A binder for this site faces two chemical demands: it must satisfy the backbone hydrogen bonds of an exposed β-strand edge, and it must cover the greasy side chains beside it. The target is the lipopolysaccharide export system protein LptA from Alphaproteobacteria, and the binder is a 79-residue minibinder. All structures and binding effects here are inferred by computation, not observed in experiments.

Target sequence: MTLRPLLIALALAAPLPALAQTTFGGMQADTSAPVEVSADNLDVNQADGTALFTGNVVIGQGEMRLSADRVAVQYASGDQQRIDSLTATGNVTLVSGEDAAEAAEAVYDVAAGSVLLTGDVLLTQGGNVLAGERMTVDLATGAAQVQGRVRSVLQPGSN

Starting binder sequence: DPISPIFAILFFILIIIINFIRDNGDDDKNKEKIEELRELKEKLRDGSPEAAEEVMEELIEKGYIKFDDDDRFYIVVPA

Predicted complex (target, then binder):
């Protein structure tokens, strides 16, 4: 029987490095699964090349799900009309498999193939909880970095 | 009931679907799907209410758009 009171104290008091690296979701995105976007509302401004999903927005593919209050899409004008970026704001949650991240904002940079989460970032993997200011996820590999006042948050309870 | 908002929405939905298909697939199969979607996008440029109705019906029939009982909408891009 392993006692847990020392673990709680270490989680609250221990300094953490400015950078923590891990693999979010444990694997690459499943591009063979359908992509689904759902929302209550969609507003489009063709002059600006912007669109805004609002109302319990959910974007999913396979085991990956992103949810937010709002998702803004910026797309390039012109013949190809490529999507430049997606910005999620308001109660942002990114889930992949059994891993979850919470933040105030997430930006998907399409060209880079990466997601940047900012604002009170909290990463949960199994029983481990990491807190930081920013988290970057490479969507091709799942490679993730938590940065900025990184700290482990374990069960409380040490005297 | 302004026609412009419906056209802008349908045009954007086609842009999103084409972008996801372009990024996710078998090049030969995707070329045919993308061309069909581009033809729907060109039909919208006519600006007629009939064109918008036809595009909406096609997107629903092919499963790219659906609605549930709670007035939520879904955009679905098959693999």
């Amino acid at each position: 029987m392993t006692l847990r009171p020392l673990l709680i104290a270490l989680a609250l008091a221990a300094p953490l490095p400015a950078l923590a690296q891990t693999t979010f979701g444990g694997m690459q995105a499943d591009t063979s699964a359908p992509v689904e976007v759902s929302a209550d509302n969609l507003d489009v401004n063709q002059a600006d090349g912007t669109a805004l999903f609002t109302g319990n927005v959910v974007i999913g593919q396979g085991e990956m799900r992103l949810s937010a209050d709002r998702v803004a899409v910026q797309y390039a004008s012109g013949d190809q009309q490529r999507i430049d970026s997606l910005t999620a704001t308001g109660n942002v949650t990114l889930v992949s498999g059994e891993d979850a991240a919470e933040a105030a904002e997430a930006v998907y940079d399409v060209a880079a193939g990466s997601v940047l989460l900012t604002g009170d970032v909290l990463l949960t993997q199994g029983g481990n909880v990491l807190a930081g200011e920013r988290m970057t996820v490479d969507l091709a590999t799942g490679a993730a970095q938590v940065q900025g006042r990184v700290r482990s948050v374990l069960q409380p309870g040490s005297n | 009931d302004p026609i412009s908002p419906i056209f802008a929405i349908l045009f954007f939905i086609l842009i999103i679907i084409i972008n996801f298909i372009r990024d996710n697939g078998d090049d030969d199969k995707n070329k045919e799907k993308i061309e069909e979607l581009r033809e729907l996008k060109e039909k919208l440029r006519d600006g007629s209410p009939e064109a918008a109705e036809e595009v909406m019906e096609e997107l629903i029939e092919k499963g790219y758009i659906k609605f549930d009982d709670d007035d939520r909408f879904y955009i679905v891009v098959p693999a």

The starting design is the current lead until a trial improves on it. Residues belong to the binder unless marked as the target's.

## Trial 1

Problem: Phe12 in helix 1 nestles among target Leu42, Val44, Ala51, Phe53, Val73 and Tyr75. Lys41 in helix 2 hydrogen-bonds to target Gln81, while Lys66 in strand 1 has no steady partner. Arg72 in strand 2 forms hydrogen bonds and a salt bridge to target Asp40. Should we worry about Phe12→Ser, Lys41→Arg, Lys66→Gln and Arg72→Gln?

Solution: Yes, binding is predicted to worsen greatly, with no reliable pose. Serine probably leaves the hydrophobic pocket empty, though any of the edits could contribute.

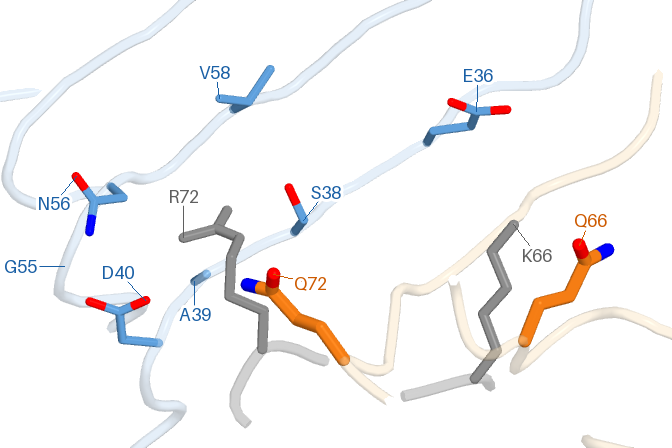
Arg72→Gln and Lys66→Gln near target Glu36, Ser38 and Asp40, with old side chains gray, new ones orange and target residues blue. Dashes in these pictures mark polar contacts in a single prediction; the text goes by what most predictions agree on, which may be fewer bonds.

## Trial 2

Problem: Arg22 in helix 1 sits near the like-charged target Arg82. In strand 2, Phe73, Ile75 and Val77 pair backbones with target Ala39, Val37 and Val35, and the first two touch target Phe53. Could Arg22→Ser, Phe73→Asn, Ile75→Lys and Val77→Ile cost the binder some grip?

Solution: Yes, the modelled grip loosens sharply, and no dependable complex emerges. Polar groups against target Phe53 likely outweigh any relief of charge repulsion.

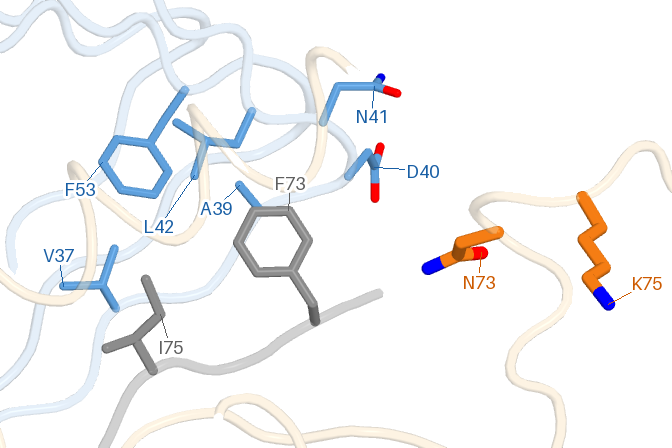
Phe73→Asn and Ile75→Lys, overlaid on the earlier pose, with target Val37, Ala39 and Phe53.

## Trial 3

Problem: Ile9 in helix 1 grazes target Leu42 and Val44, and Phe20 rests on target Val35. Phe12 fills its pocket, and Arg72 pairs with target Asp40. Suppose Ile9→Met, Phe12→Trp, Phe20→Gln and Arg72→Gln are introduced. What happens to binding?

Solution: It is predicted to weaken severely, leaving the binder's placement uncertain. Tryptophan may overfill the pocket, and glutamine is a poor cover for target Val35.

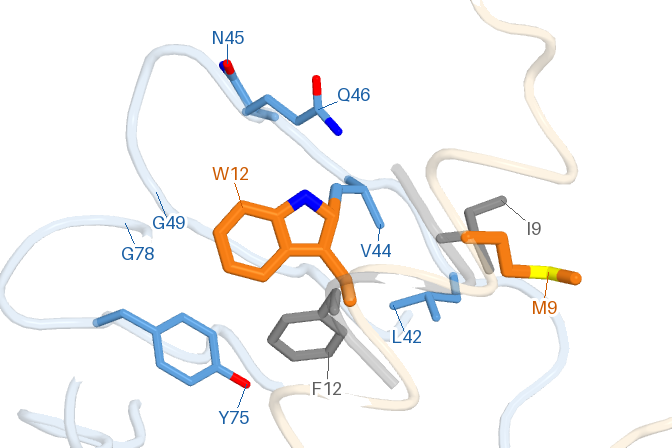
Phe12→Trp and Ile9→Met beside target Leu42, Val44 and Tyr75.

## Trial 4

Problem: Phe12 occupies the pocket, Ile15 touches target Tyr75 and Gln81, and Ile16 and Phe73 both meet target Phe53. Gain, loss or no change from Phe12→Ala, Ile15→Leu, Ile16→Arg and Phe73→Tyr?

Solution: A large predicted loss, without a trustworthy pose. Alanine removes a ring, while arginine and tyrosine bring polar groups to a greasy surface, so all three are plausible causes.

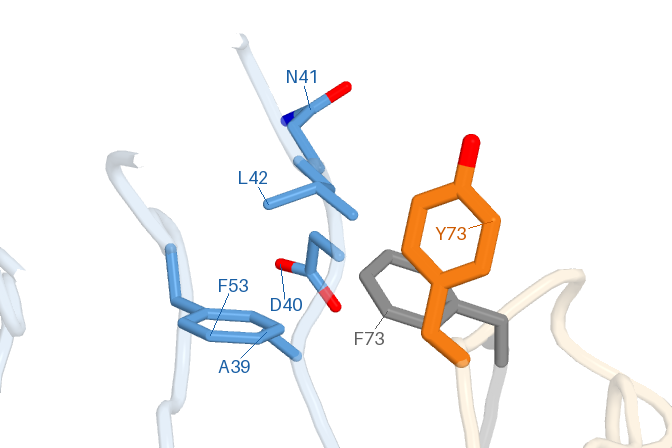
Phe73→Tyr beside target Ala39, Leu42 and Phe53.

## Trial 5

Problem: Ala8 in helix 1 lies against target Val44 and Gln46. Lys66 lacks a steady contact, Val77 pairs with target Val35, and Ala79 at the tail touches target Ser32. How do Ala8→Met, Lys66→Ala, Val77→Met and Ala79→Ser affect the bound state?

Solution: It is strongly destabilised in the model, which finds no convincing pose. Methionine may be too long for position 8, and it favors strands less than the valine it replaces at 77.

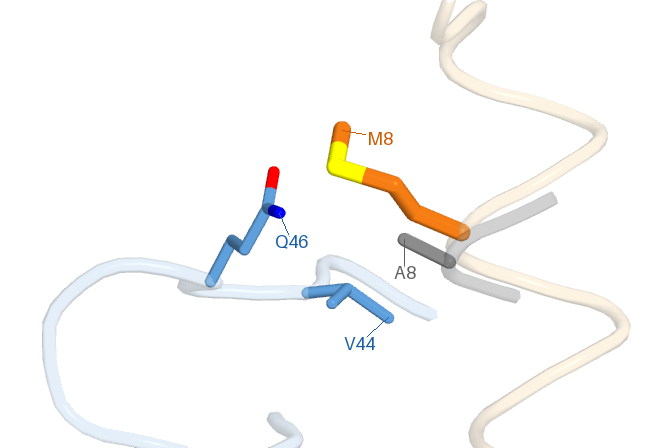
Ala8→Met facing target Val44 and Gln46.

## Trial 6

Problem: Ala8 faces target Val44, Phe11 in helix 1 leans on target Gln81, Arg22 neighbours target Arg82, and Pro78 at the tail brushes target Pro34. Might Ala8→Lys, Phe11→Gln, Arg22→Gln and Pro78→Arg wreck binding?

Solution: Yes, predicted binding is much worse, and the binder has no well-defined position. A long, charged residue at the close-fitting position 8 is one possible cause.

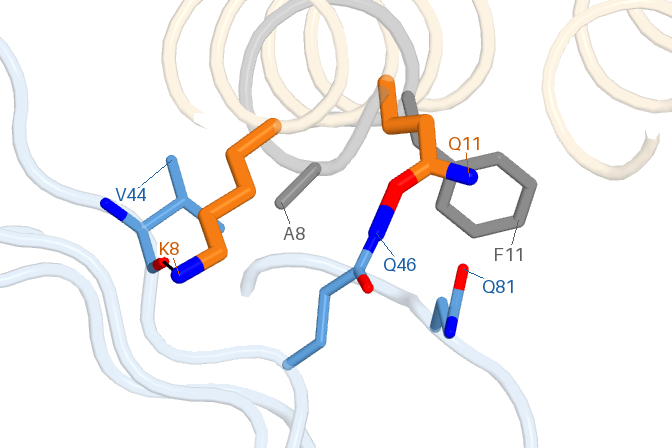
Ala8→Lys and Phe11→Gln with target Val44, Gln46 and Gln81.

## Trial 7

Problem: Along helix 1, Phe11, Ile13 and Ile16 touch target Gln81, Leu42 and Phe53 respectively. Arg72 reaches across target Ser38, Ala39 and Asn56 to Asp40. Could Phe11→His, Ile13→Val, Ile16→Leu and Arg72→Asn loosen the grip?

Solution: Yes, the computed grip loosens greatly. Leu16 and Ile15 reach target Ile83, but His11, Val13 and Asn72 hold no steady contacts, and Phe73 loses its packing against target Ala39 and Asp40. The shorter side chains at 13 and 72 probably cannot reach their partners.

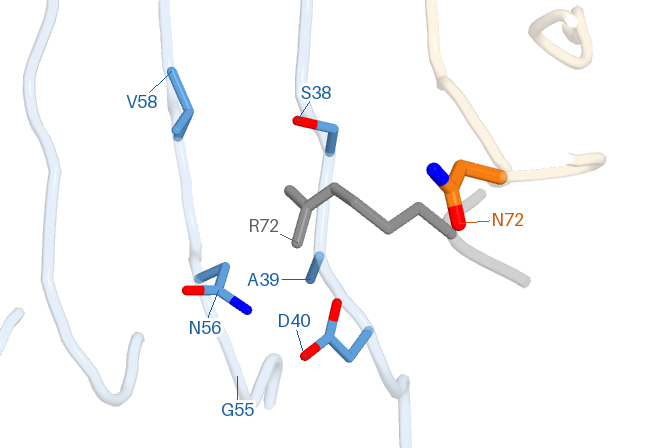
Arg72→Asn near target Ser38, Asp40 and Asn56.

## Trial 8

Problem: Phe11 and Ile15 both touch target Gln81, while Ile75 and Val77 pair with the target's strand edge. Suppose we make Phe11→Met, Ile15→Val, Ile75→Leu and Val77→Lys. How does binding respond?

Solution: It is expected to weaken drastically, and no credible pose results. Side chains branched at the β-carbon favor strands, so losing two may undermine the pairing.

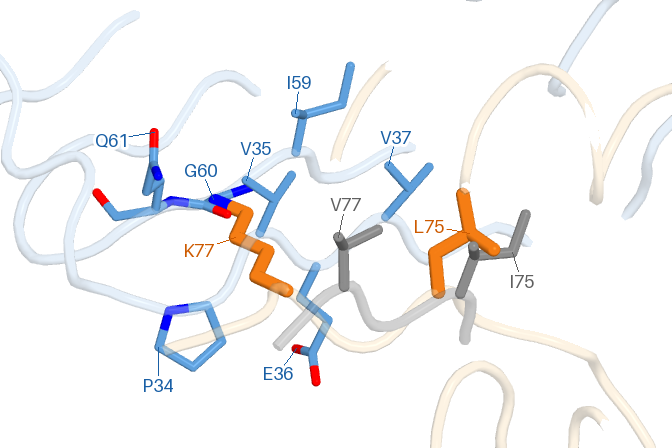
Ile75→Leu and Val77→Lys, overlaid on the earlier pose, with target Val35, Glu36 and Val37.

## Trial 9

Problem: Ile9 skims target Leu42 and Val44, Phe11 touches target Gln81, and Ile16 meets target Phe53. Tyr74 in strand 2 lies over target Glu36 and Ser38. Gain, loss or no change from Ile9→Lys, Phe11→Arg, Ile16→Leu and Tyr74→Thr?

Solution: A predicted gain, and all four edits pass into the current lead. Lys9 hydrogen-bonds to the backbone of target Leu42. Thr74 still touches target Glu36 and hydrogen-bonds to target Ser38, which Arg72 stops doing. Arg11 only grazes target Gln81, but Leu16 and Ile15 reach target Ile83, and Phe20 adds target Tyr108 and Val110.

Threonine plausibly suits this polar stretch because it combines a hydroxyl with a preference for strands. No edit can take sole credit, and Leu16 also appears in trial 7.

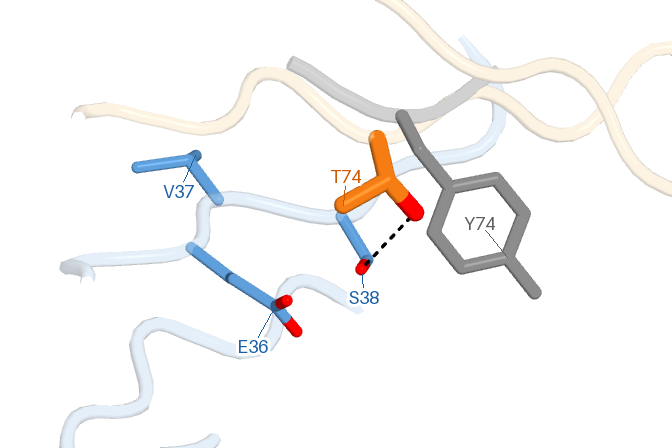
Tyr74→Thr beside target Glu36, Val37 and Ser38.

## Trial 10

Problem: Ala8 touches target Val44 and Gln46, Phe12 fills the pocket, Lys41 bonds to target Gln81, and Val77 pairs with target Val35. What is the impact of Ala8→Val, Phe12→Leu, Lys41→Thr and Val77→Trp on the bound state?

Solution: It is predicted to be heavily destabilised. Trp77 keeps the pairing and adds packing, but Leu12 retains only target Val44, and Val8 and Thr41 have no steady partners. Ile13 and Phe20 also lose contacts, suggesting that an underfilled pocket unseats the helix.

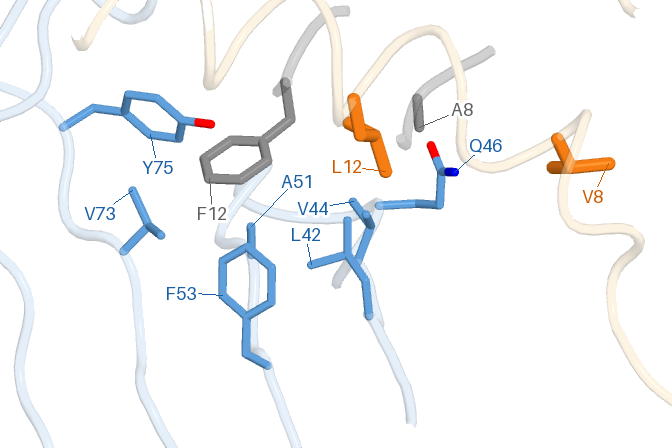
Phe12→Leu and Ala8→Val with target Leu42, Val44 and Phe53.

## Trial 11

Problem: Phe20 covers target Val35, Leu86, Tyr108 and Val110, while Arg72, Phe73 and Val77 line the target's strand edge. Are Phe20→Leu, Arg72→Asn, Phe73→Tyr and Val77→Ser cause for concern?

Solution: Yes, predicted binding falls steeply. The binder adopts a different pose, where none of the new residues makes steady contact. Weakening helix and strand contacts together may be responsible.

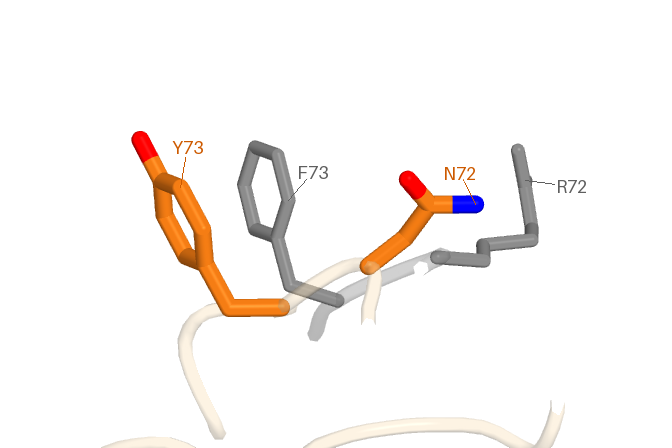
Phe73→Tyr and Arg72→Asn, with the binders superimposed and no target residues drawn.

## Trial 12

Problem: Phe73, Ile75 and Val77 supply the backbone pairing, and Val76 touches target Glu36. Could Phe73→Ile, Ile75→His, Val76→Met and Val77→Met cost some grip?

Solution: Yes, the modelled grip is far weaker. The pose changes and all four positions lose steady contact. Backbone pairing probably depends on side chains that favor a strand and fit against target Phe53.

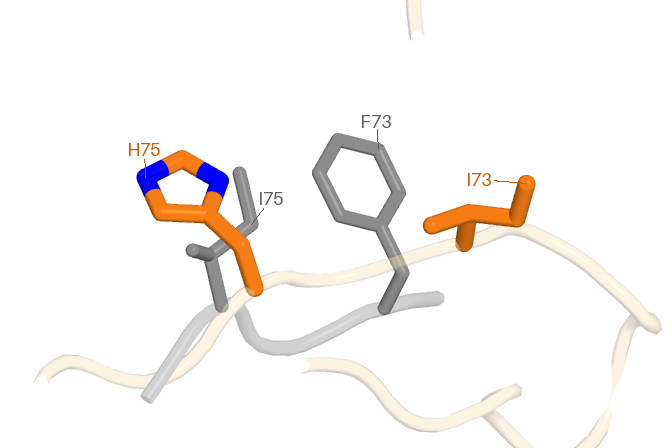
Phe73→Ile and Ile75→His, with the binders superimposed and no target residues drawn.

## Trial 13

Problem: Phe12 and Phe20 cover their hydrophobic patches, Ile13 touches target Leu42, and Lys41 bonds to target Gln81. Suppose Phe12→Ile, Ile13→Thr, Phe20→Thr and Lys41→Tyr are introduced. What becomes of binding?

Solution: It is predicted to weaken greatly. Ile12 touches target Leu42, Ala51 and Tyr75 but misses Phe53, and Thr20 keeps only target Val35. Thr13 loses its contact, Tyr41 merely brushes target Gln81, and Lys9 loses its hydrogen bond. The smaller helix side chains likely cover too little hydrophobic surface.

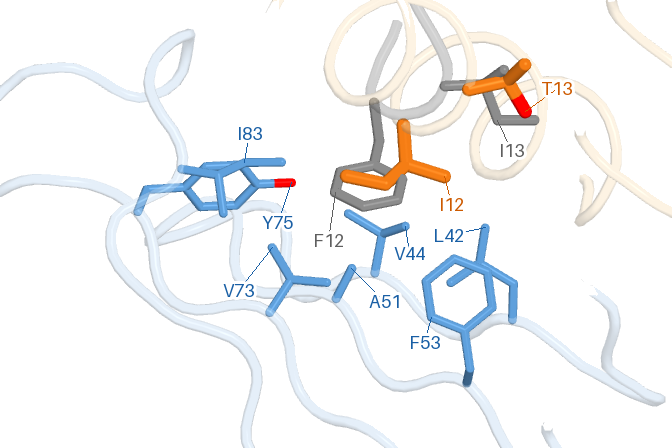
Phe12→Ile and Ile13→Thr with target Leu42, Ala51, Phe53 and Tyr75.

## Trial 14

Problem: Ala8 touches target Val44 and Gln46, and Asn19 in helix 1 bonds to the backbone of target Gln81 and Ile83. Lys66 now forms a salt bridge with target Glu36, as Arg72 does with target Asp40. Gain, loss or no change from Ala8→Val, Asn19→Ser, Lys66→Leu and Arg72→Met?

Solution: Essentially no predicted change, so the current lead stays. Val8 keeps alanine's contacts, Ser19 keeps the bond to target Ile83, and Phe12 gains that residue too. Both salt bridges vanish, yet Met72 still lies along target Ser38, Ala39 and Asn56. A long side chain that packs well may matter more here than charge.

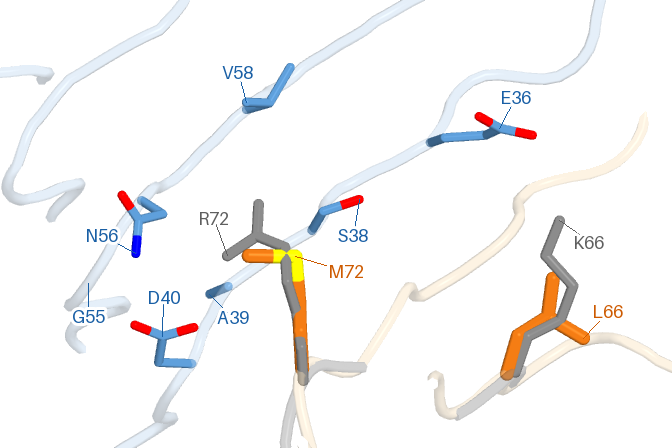
Arg72→Met and Lys66→Leu near target Glu36, Ser38, Asp40 and Asn56.

## Trial 15

Problem: Ala8 faces target Val44, Asp23 in helix 1 touches target Ala111, Phe73 meets target Leu42 and Phe53, and Thr74 bonds to target Ser38. How do Ala8→Tyr, Asp23→Lys, Phe73→Arg and Thr74→Tyr affect the bound state?

Solution: The model destabilises it severely. In a different pose, Tyr8 touches target Gly157 and Lys23 pairs with target Glu36, while Arg73 and Tyr74 lack steady contacts. Bulk at 8 and charge at 73 probably disfavor the original site.

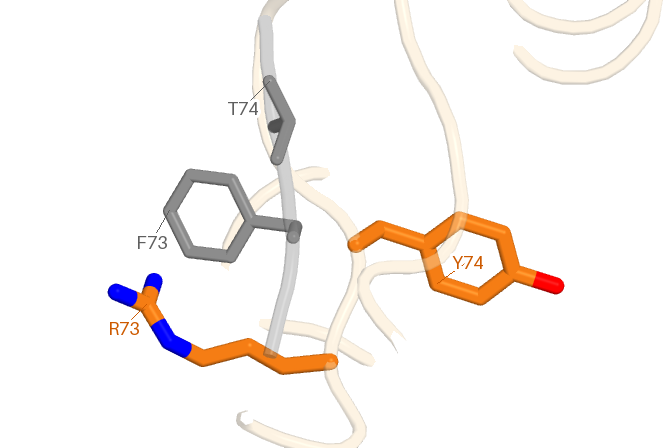
Phe73→Arg and Thr74→Tyr, with the binders superimposed and no target residues drawn.

## Trial 16

Problem: Asp23 touches target Ala111, while Asn24 at the end of helix 1 and Asp26 in the following loop have no steady partners. Val76 rests on target Glu36. Should we worry about Asp23→Ala, Asn24→Met, Asp26→Ser and Val76→Ile?

Solution: No, binding is predicted to improve, and all four edits join the current lead. Ala23 meets target Val110, and Met24 reaches target Val35. Ser26 has no steady contact, and Ile76 stays on target Glu36, although Lys66 loses its salt bridge there. Extending the nonpolar surface around Phe20 likely helps, but no edit is tested alone.

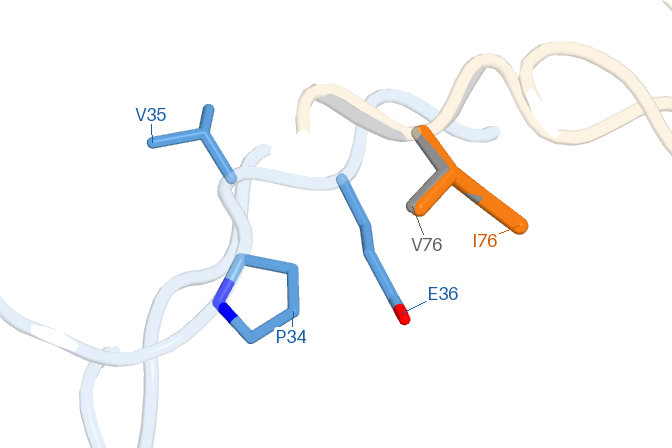
Val76→Ile beside target Pro34, Val35 and Glu36.

## The resulting design

The best design is that of trial 16, which also carries the edits of trial 9. It is predicted to bind far better than the start, with a confidently modelled interface.

Final binder sequence: DPISPIFAKLRFILILIINFIRAMGSDDKNKEKIEELRELKEKLRDGSPEAAEEVMEELIEKGYIKFDDDDRFTIIVPA

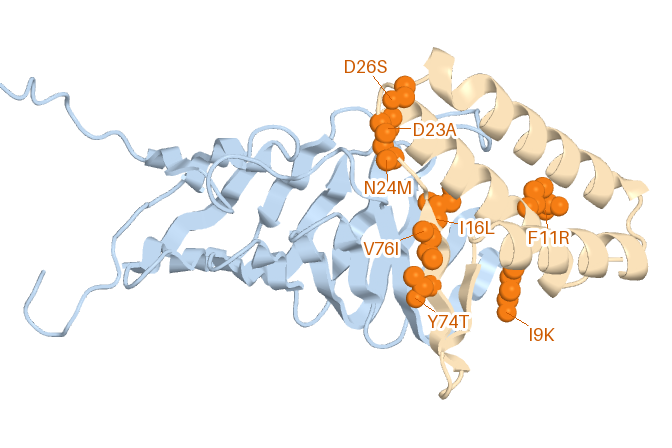
The whole final complex, with the target pale blue, the binder pale orange and side chains that differ from the start as orange spheres.

## What this target wants

The predictions favor a strand paired with the target's edge through Phe73, Ile75 and Val77, with the first two packed against target Phe53. Between them, they favor strand-forming residues such as Thr74 and Ile76. Position 72 appears to need length and packing, supplied by arginine or methionine.

On the helix, they favor phenylalanine at 12 and 20, supported by aliphatic residues at 13, 15 and 16 and nonpolar ones at 23 and 24. Position 8 suits a small side chain. Lys9, Asn19 and Lys41 add hydrogen bonds around this core, while the salt bridges seem less important.

The predictions disfavor replacing Phe12, Phe20 or Phe73, placing polar groups against target Phe53, adding large side chains at 8, putting an amide at 72 and disturbing Ile75 or Val77. Because the edits come in groups, these are recurring patterns rather than isolated effects.